# Fitting an antibody to a bacterial DUF4258 protein

How does an antibody grip a surface where charged and oily side chains lie side by side? This site on a bacterial DUF4258 domain-containing protein mixes arginines, lysines and glutamates with histidines and nonpolar residues. Covering it displaces water, and any polar group buried along the way needs a new partner.

Target sequence: MTVKVHPHARERMRERGASENQVMKTVETGERFPAKFGRSGFRRNFVFDGVWRGKEYKTKQIEVYGVEEAANFIVISVVVKYF

Starting antibody variable domains: VH: EVQLVESGGGLVQPGGSLRLSCAASGFTFNEGLTNWVRQAPGKGLEWVGDIENDGEGSTTHYAESVKGRFTISRDDSKNSLYLQMNSLKTEDTAVYYCARNDQDPSTGVFYFHGLAPWGQGTTVTVSS VL: DIVMTQTPLSLSVTPGQPASISCKSSQSSDDSWLSLFFNWVLQKPGQSPQRLIYEASKRFSGVPDRFSGSGSGTDFTLKISRVEAEDVGVYYCMQSWEGLTFGQGTKLEIK

Modelled complex:
């Protein structure tokens, strides 16, 4: 399954602090879950131990939302949470 | 009935500013992908930029010819999008359309079903 | 970055005869997934554009079956099996992956 990242999702990755590698790992090894409108979601935690927007956090959770189409997974949204 | 209606076009001098509106009825802009597309007199269609909301926030992209001069924004209280056009040039003269990427009812994705609806257009003339 | 090149740019057809319009994308030909984002659009005289074909070959509801789309990779074709007077207008190919890119348009006229 080939992962393709939509340009708007790529911009959200930059704005929310998700790297391409983290998104790929989330799709490859993350917990799969059904999302609304028949979308597929993948969720994975990463050790962060860093600073995001002036605050320290230990964990970064990445959620990747997309649809499967013709042997491709099209990433349409990326949500990032910091703990 | 799903509709988009553009407004705010008019005559403006080079270097001026103008704000176009795109009002929706029959749906809301809280999720989805919507484009501004223009057509100069006697010419083809040209993409200007877009705005997408994924339920968490909005992102925008622009054609190189308008970057830094044009800004797309959303006002949920009026169920409208705006195109703020600054530093207008004569080559910005066109009919401006807003057009929504259609939502696939089975997947909810806005990328696969082309553009519908299109508005009827609003005319911008940039002339001395 | 994407360029969509249409041929021909103008087409004059006797009613009842077929018409064919080609579109070539500048994107890589080994990207078969790009057909998901390939569209044909018609603009009739004095009207806003309207959608015809999505995913390279699928007709929208209400589009007559005399319209058919085909193609893969970077080469796509729109065919009208029997042109009618109502088919007059400008036909655009369009990609919708990275913003929108339109071809130059093909003006279809009745001879």
């Amino acid at each position: 399954m080939t992962v393709k990242v939509h340009p708007h999702a790529r911009e959200r990755m930059r704005e929310r602090g998700a790297s391409e590698n983290q998104v790929m790992k989330t799709v490859e090894t993350g917990e799969r879950f059904p999302a609304k409108f028949g979308r597929s979601g993948f969720r994975r935690n990463f050790v962060f131990d860093g600073v995001w927007r002036g605050k320290e956090y230990k964990t970064k959770q990445i959620e990747v939302y997309g649809v499967e189409e013709a042997a491709n997974f099209i990433v349409i949204s990326v949500v990032v949470k910091y703990f | 009935e799903v509709q988009l209606v553009e407004s705010g076009g008019g005559l403006v001098q080079p270097g001026g500013s103008l704000r176009l509106s795109c009002a929706a009825s029959g749906f809301t802009f809280n999720e989805g992908l919507t484009n501004w597309v223009r057509q100069a007199p006697g010419k083809g269609l040209e993409w200007v930029g877009d705005i997408e909301n994924d339920g968490e926030g909005s992102t925008t992209h622009y054609a190189e010819s308008v970057k830094g001069r044009f800004t797309i924004s959303r006002d949920d209280s009026k169920n409208s999008l705006y195109l703020q056009m600054n530093s207008l040039k004569t080559e910005d003269t066109a009919v401006y359309y807003c057009a929504r990427n259609d939502q696939d009812p089975s997947t909810g994705v806005f990328y696969f079903h082309g553009l519908a609806p299109w508005g009827q257009g609003t005319t911008v003339t940039v002339s001395s | 970055d994407i360029v969509m090149t249409q041929t021909p740019l103008s087409l004059s057809v006797t009613p009842g005869q077929p018409a064919s319009i080609s579109c070539k994308s500048s994107q890589s030909s080994d990207d078969s997934w790009l057909s998901l984002f390939f569209n044909w659009v018609l603009q009739k005289p004095g009207q806003s554009p309207q959608r015809l074909i999505y995913e390279a070959s699928k007709r929208f509801s209400g589009v007559p079956d005399r319209f058919s789309g085909s193609g893969s990779g970077t080469d796509f074709t729109l065919k009208i099996s029997r042109v009618e007077a109502e088919d007059v207008g400008v036909y655009y190919c369009m990609q919708s992956w990275e913003g929108l890119t339109f071809g130059q348009g093909t003006k279809l006229e009745i001879k």

All structures and outcomes here are computed predictions of interface quality, with no experiment behind them. The prefixes H: and L: mark the antibody's heavy and light chains, each numbered sequentially, while target residues have no prefix. Each candidate is compared with the baseline, the best design so far, which changes only where stated.

## The light chain and the contacts around His8

What happens with methionine in place of L:Glu55, a CDR-L2 residue with no stable target contact? The mutation is predicted to be deleterious. The candidate has no reliable modelled pose, and the glutamate's contacts do not explain the loss.

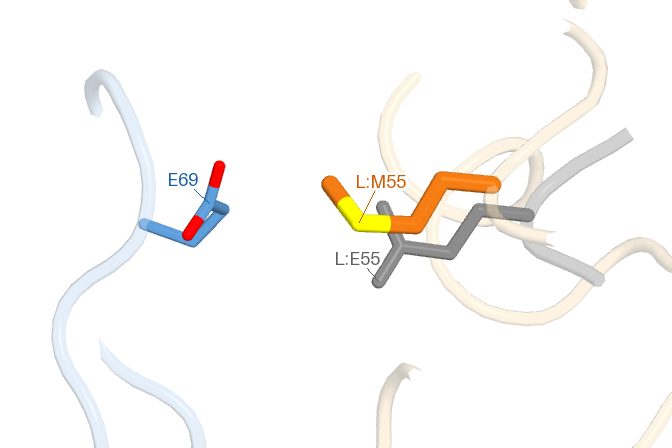
Methionine (orange) in place of L:Glu55 (gray), with the target's Glu69 (blue). Dashes in these pictures mark polar contacts in a single prediction; the description keeps to bonds found in a majority of the models.

In CDR-H2, H:Glu52 rests against His8 and forms a salt bridge with Arg12, both in helical structure. What does leucine in its place do? This is predicted to be neutral. Leucine keeps the His8 contact without the bridge, and L:Trp33 leaves Asn72. Nonpolar packing may offset the missing charge pair.

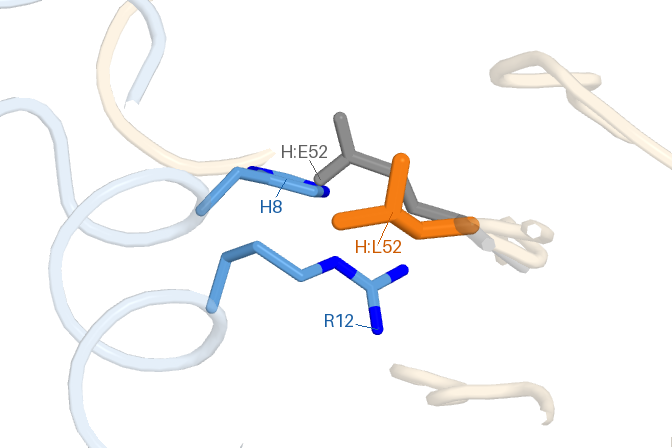
Leucine in place of H:Glu52, with the target's His8 and Arg12.

What about tyrosine in place of L:Ser96, which only grazes His6 from CDR-L3? The prediction is neutral. The antibody shifts, gaining contacts that include a backbone hydrogen bond from this position to His6 and a salt bridge from H:Asp104 to Lys36. Losses, including the bond from H:Asp50 to His8 and the bridge from H:Asp54 to Arg16, plausibly cancel those gains.

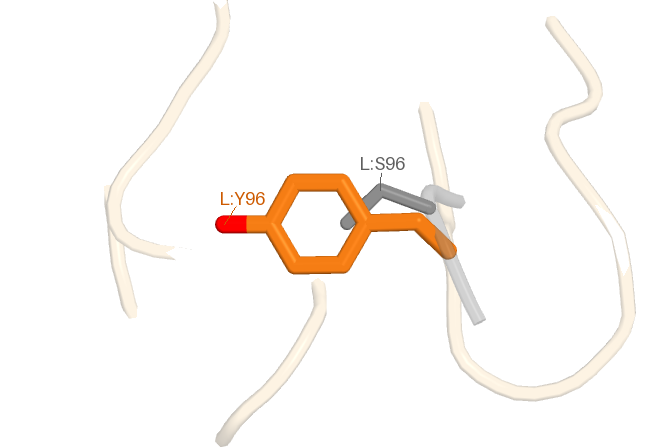
Tyrosine in place of L:Ser96, with the old binder overlaid on the new pose.

How does histidine fare in place of H:Glu52, the partner of His8 and Arg12? It is predicted to be deleterious, and no dependable pose emerges. Since leucine is tolerated, lost charge alone is an unlikely cause; perhaps the rigid, polar ring fits poorly.

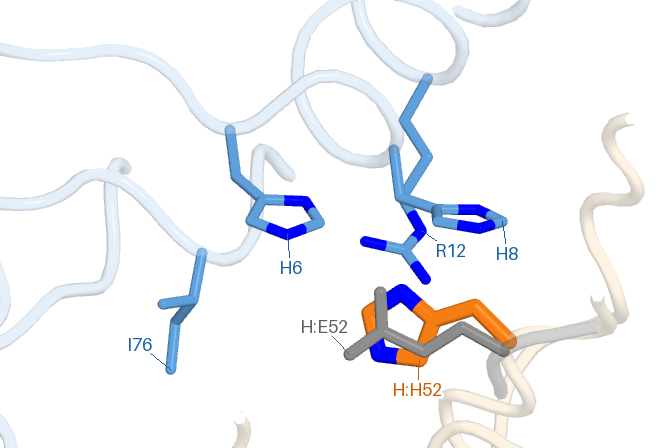
Histidine in place of H:Glu52, overlaid on the earlier pose with the target's His8 and Arg12.

And lysine in place of H:Glu52, reversing the charge beside His8 and Arg12? This candidate is predicted to be neutral. It docks differently, however, with the lysine just brushing Glu68, so the result is no evidence that a positive charge suits the original spot.

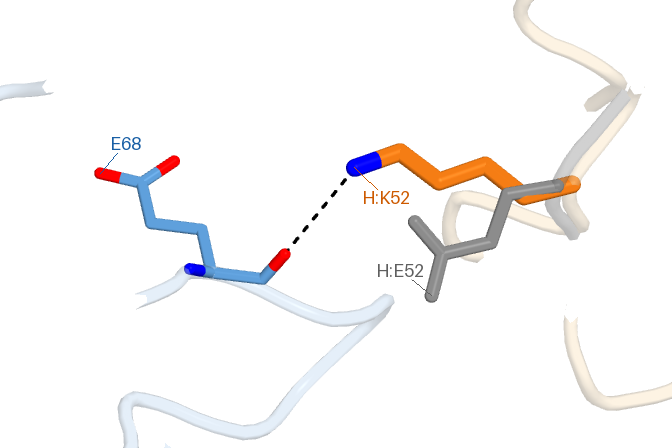
Lysine in place of H:Glu52, with the target's Glu68.

## The framework and the heavy-chain loops

L:Tyr54 lies in the framework and has no lasting contact with the target. What follows from phenylalanine in its place? Removing the hydroxyl is predicted to be beneficial, and this candidate becomes the baseline. The new ring makes no steady contact either, but H:Glu52 gains a hydrogen bond to His8, H:Asp104 bridges to Lys36, and H:His113 meets Phe37, while light-chain contacts with Asn72 and Pro7 lapse. The benefit therefore seems indirect, perhaps through how the loops sit.

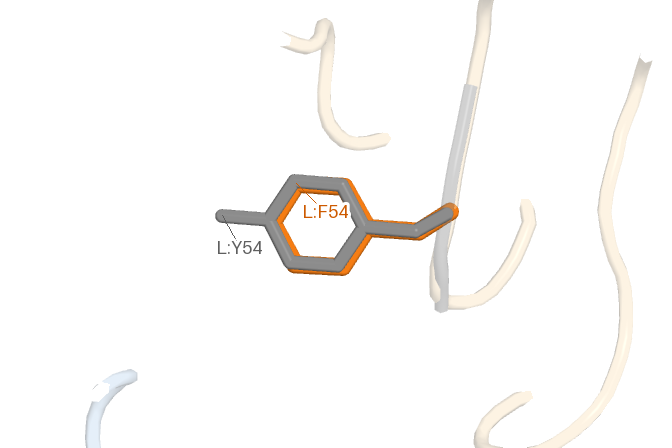
Phenylalanine in place of L:Tyr54, with the old binder overlaid on the new pose.

What comes of glutamine in place of H:Asp102, a CDR-H3 residue without a regular target partner? The mutation is predicted to be strongly deleterious, leaving the pose uncertain. Target contacts offer no explanation, though the aspartate might help shape its own loop.

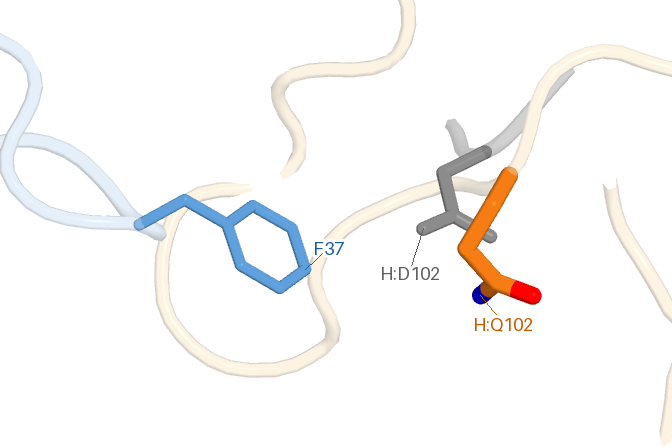
Glutamine in place of H:Asp102, overlaid on the earlier pose with the target's Phe37.

H:Asp54 in CDR-H2 lies against Arg16 and forms a salt bridge with it, but also sits near the like-charged Glu15. What does threonine in its place bring? The exchange is predicted to be deleterious. Threonine finds no stable partner, although H:Tyr111 picks up Lys36. Losing the bridge probably costs more than easing the repulsion saves.

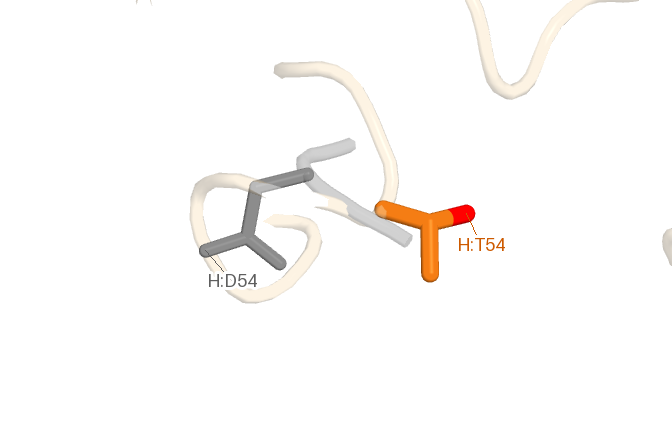
Threonine in place of H:Asp54, with the old binder overlaid on the new pose.

What of glutamate in place of H:Ser106, another CDR-H3 residue with no persistent target contact? It is predicted to be strongly beneficial and joins L:Phe54 in the baseline. The glutamate also lacks a steady partner, but H:Glu52 now packs against Arg12, and H:Tyr111 against Lys36. Longer-range attraction to the site's basic residues may contribute, though the contacts leave the size of the gain unexplained.

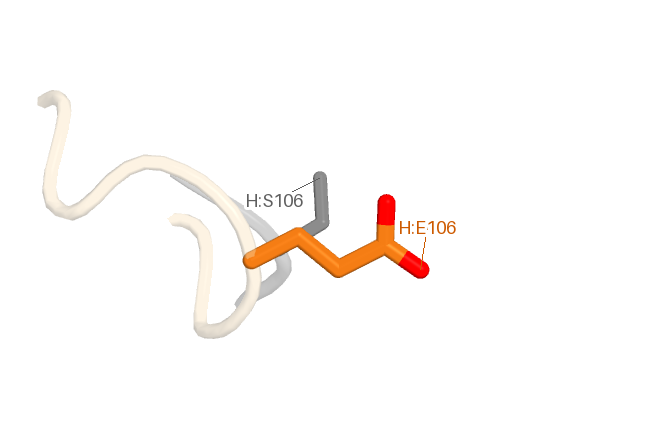
Glutamate in place of H:Ser106.

## The aromatic residues of CDR-H3 and CDR-L1

H:Tyr111 touches Lys36, Phe37, Arg39 and Ile76. How does methionine do in its place? The change is predicted to be neutral. Methionine keeps Phe37 and makes a backbone hydrogen bond to Arg39, while H:Phe112 reaches Ile76 and H:His113 bonds to Arg39. The neighbours appear to compensate for the missing ring.

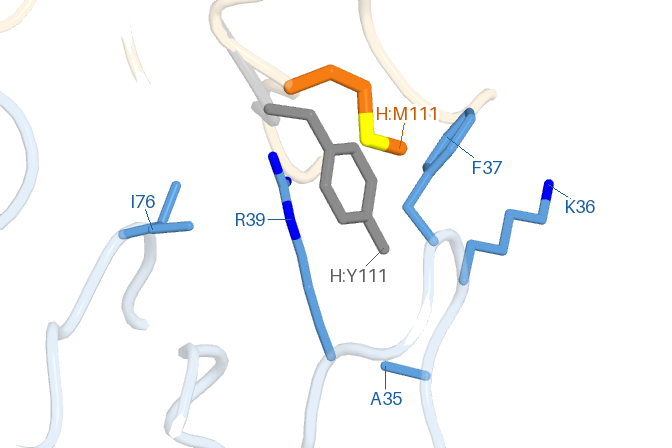
Methionine in place of H:Tyr111, with the target's Lys36, Phe37, Arg39 and Ile76.

Next door, what happens with glutamine in place of H:Phe112, whose ring lies against His6 and His8? The predicted effect is strongly deleterious, with no trustworthy pose. A flexible polar amide is probably a poor substitute for a broad, flat surface against two histidines.

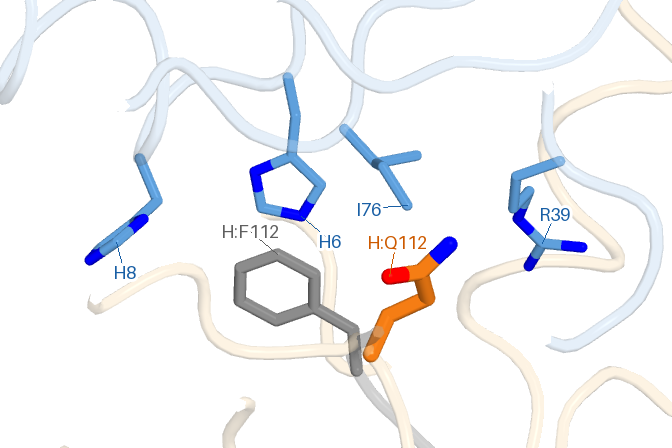
Glutamine in place of H:Phe112, overlaid on the earlier pose with the target's His6 and His8.

How about tyrosine in place of L:Trp33, which covers the strand residues Lys4, Glu69 and Ile74? This is predicted to be neutral. Tyrosine keeps the same partners, though L:Leu36 loses Val67, suggesting that a smaller aromatic ring suffices.

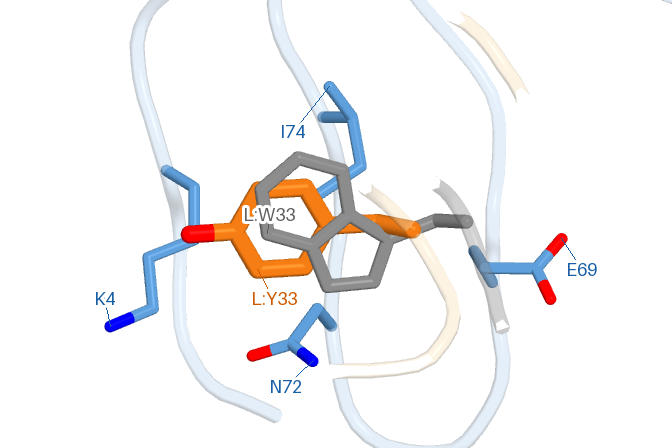
Tyrosine in place of L:Trp33, with the target's Lys4, Glu69, Asn72 and Ile74.

## The heavy chain's acidic residues

H:Asp104 in CDR-H3 packs against Lys36 and pairs with its charge. What does tryptophan in its place do? It is predicted to be strongly deleterious. The indole reaches Arg39 and Ile76, and other contacts form at His8 and Arg12, but the Lys36 bridge disappears, along with packing by H:Glu52, H:Tyr111 and H:His113. Added bulk apparently cannot repay those losses.

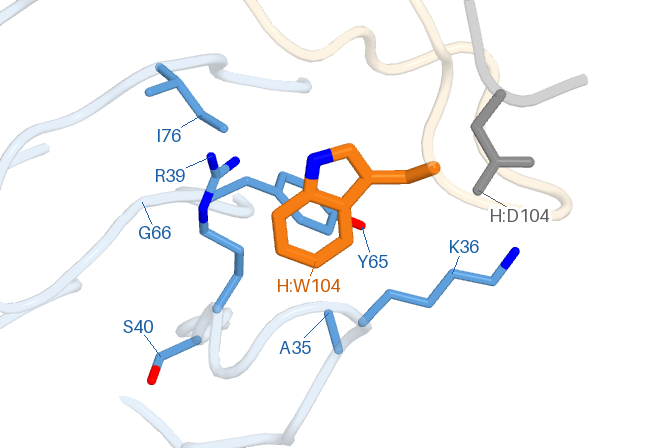
Tryptophan in place of H:Asp104, with the target's Lys36, Arg39 and Ile76.

In the current baseline, H:Asp54 forms its salt bridge with Arg53. What if lysine takes its place? The reversal is predicted to be strongly deleterious. Lysine holds nothing steadily, and the antibody shifts: H:Glu56 pairs with Arg12 and Arg16, but H:Glu52 loses its packing against His8 and Arg12 and approaches the like-charged Glu11. Together with the threonine result, this suggests that the nearby arginines favor an acid here.

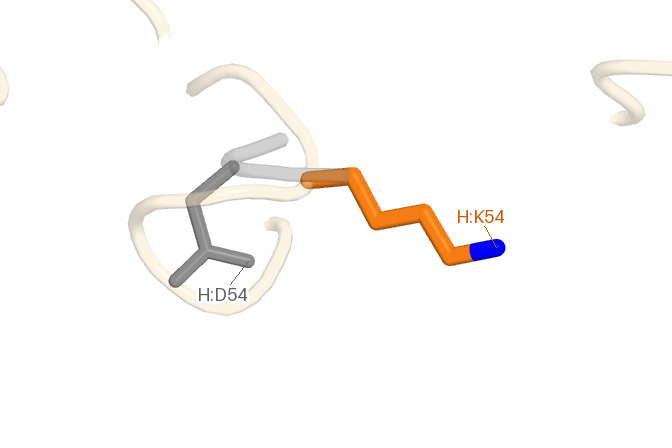
Lysine in place of H:Asp54, with the old binder overlaid on the new pose.

And isoleucine in place of H:Asp104, the partner of Lys36? This too is predicted to be strongly deleterious, and the candidate cannot be placed with confidence. With two differently shaped hydrophobic residues faring badly, the lost carboxylate is the likely common cause.

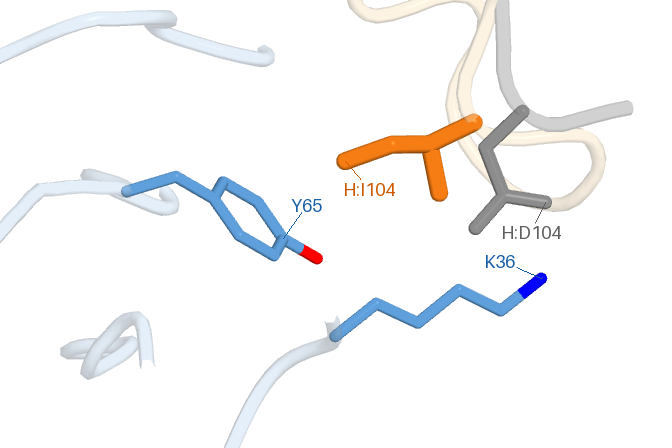
Isoleucine in place of H:Asp104, overlaid on the earlier pose with the target's Lys36 and Tyr65.

H:Glu52 now packs against His8 and Arg12, with a hydrogen bond to the first and a salt bridge to the second. What does aspartate in its place change? The shorter acid is predicted to be beneficial and enters the baseline. It keeps both polar links, though it gives up the packing and sits near Glu15, and L:Leu36 loses Val67. Arg12 gains a salt bridge from H:Glu31 and a backbone hydrogen bond from H:Asn53, perhaps because the shorter side chain lets these loops approach.

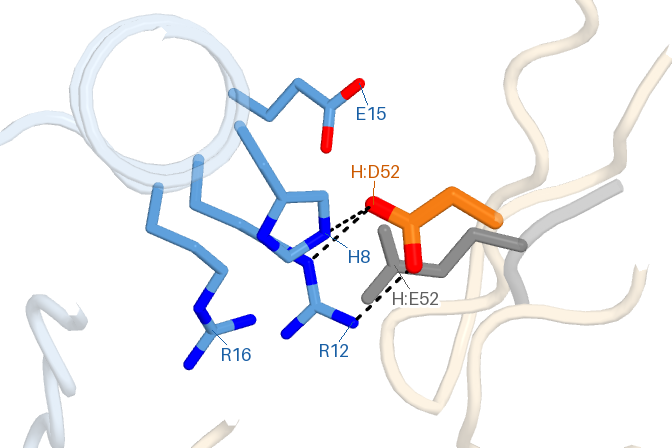
Aspartate in place of H:Glu52, with the target's His8, Arg12, Glu15 and Arg16.

## The whole interface

The best design carries phenylalanine in place of L:Tyr54, glutamate in place of H:Ser106 and aspartate in place of H:Glu52. Its confidently modelled interface is predicted to be far better than the starting one.

Its sequence: VH: EVQLVESGGGLVQPGGSLRLSCAASGFTFNEGLTNWVRQAPGKGLEWVGDIDNDGEGSTTHYAESVKGRFTISRDDSKNSLYLQMNSLKTEDTAVYYCARNDQDPETGVFYFHGLAPWGQGTTVTVSS VL: DIVMTQTPLSLSVTPGQPASISCKSSQSSDDSWLSLFFNWVLQKPGQSPQRLIFEASKRFSGVPDRFSGSGSGTDFTLKISRVEAEDVGVYYCMQSWEGLTFGQGTKLEIK

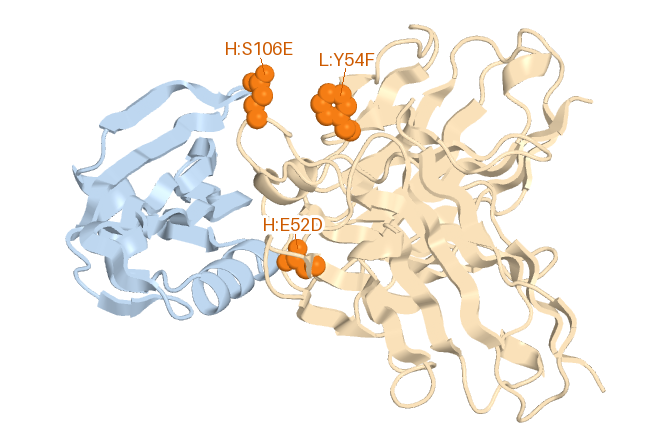
The final complex, with the target pale blue, the antibody pale orange and the mutated side chains as orange spheres.

So what does this target want? The predictions favor acids facing its basic residues, with aspartates at H:52 for Arg12, H:54 for Arg16 or Arg53, and H:104 for Lys36. They also favor the ring of H:Phe112 against His6 and His8. Packing elsewhere looks more forgiving, with tyrosine or methionine serving at H:111 and tryptophan or tyrosine at L:33.

Positions with little direct contact at first matter too. The predictions prefer H:Asp102 and H:Glu106, along with L:Phe54 and L:Glu55, which in the final model meet Phe37 and Arg39 respectively. They argue against bulky hydrophobic residues at H:104, threonine or lysine at H:54, histidine at H:52, methionine at L:55, and glutamine at H:102 or H:112.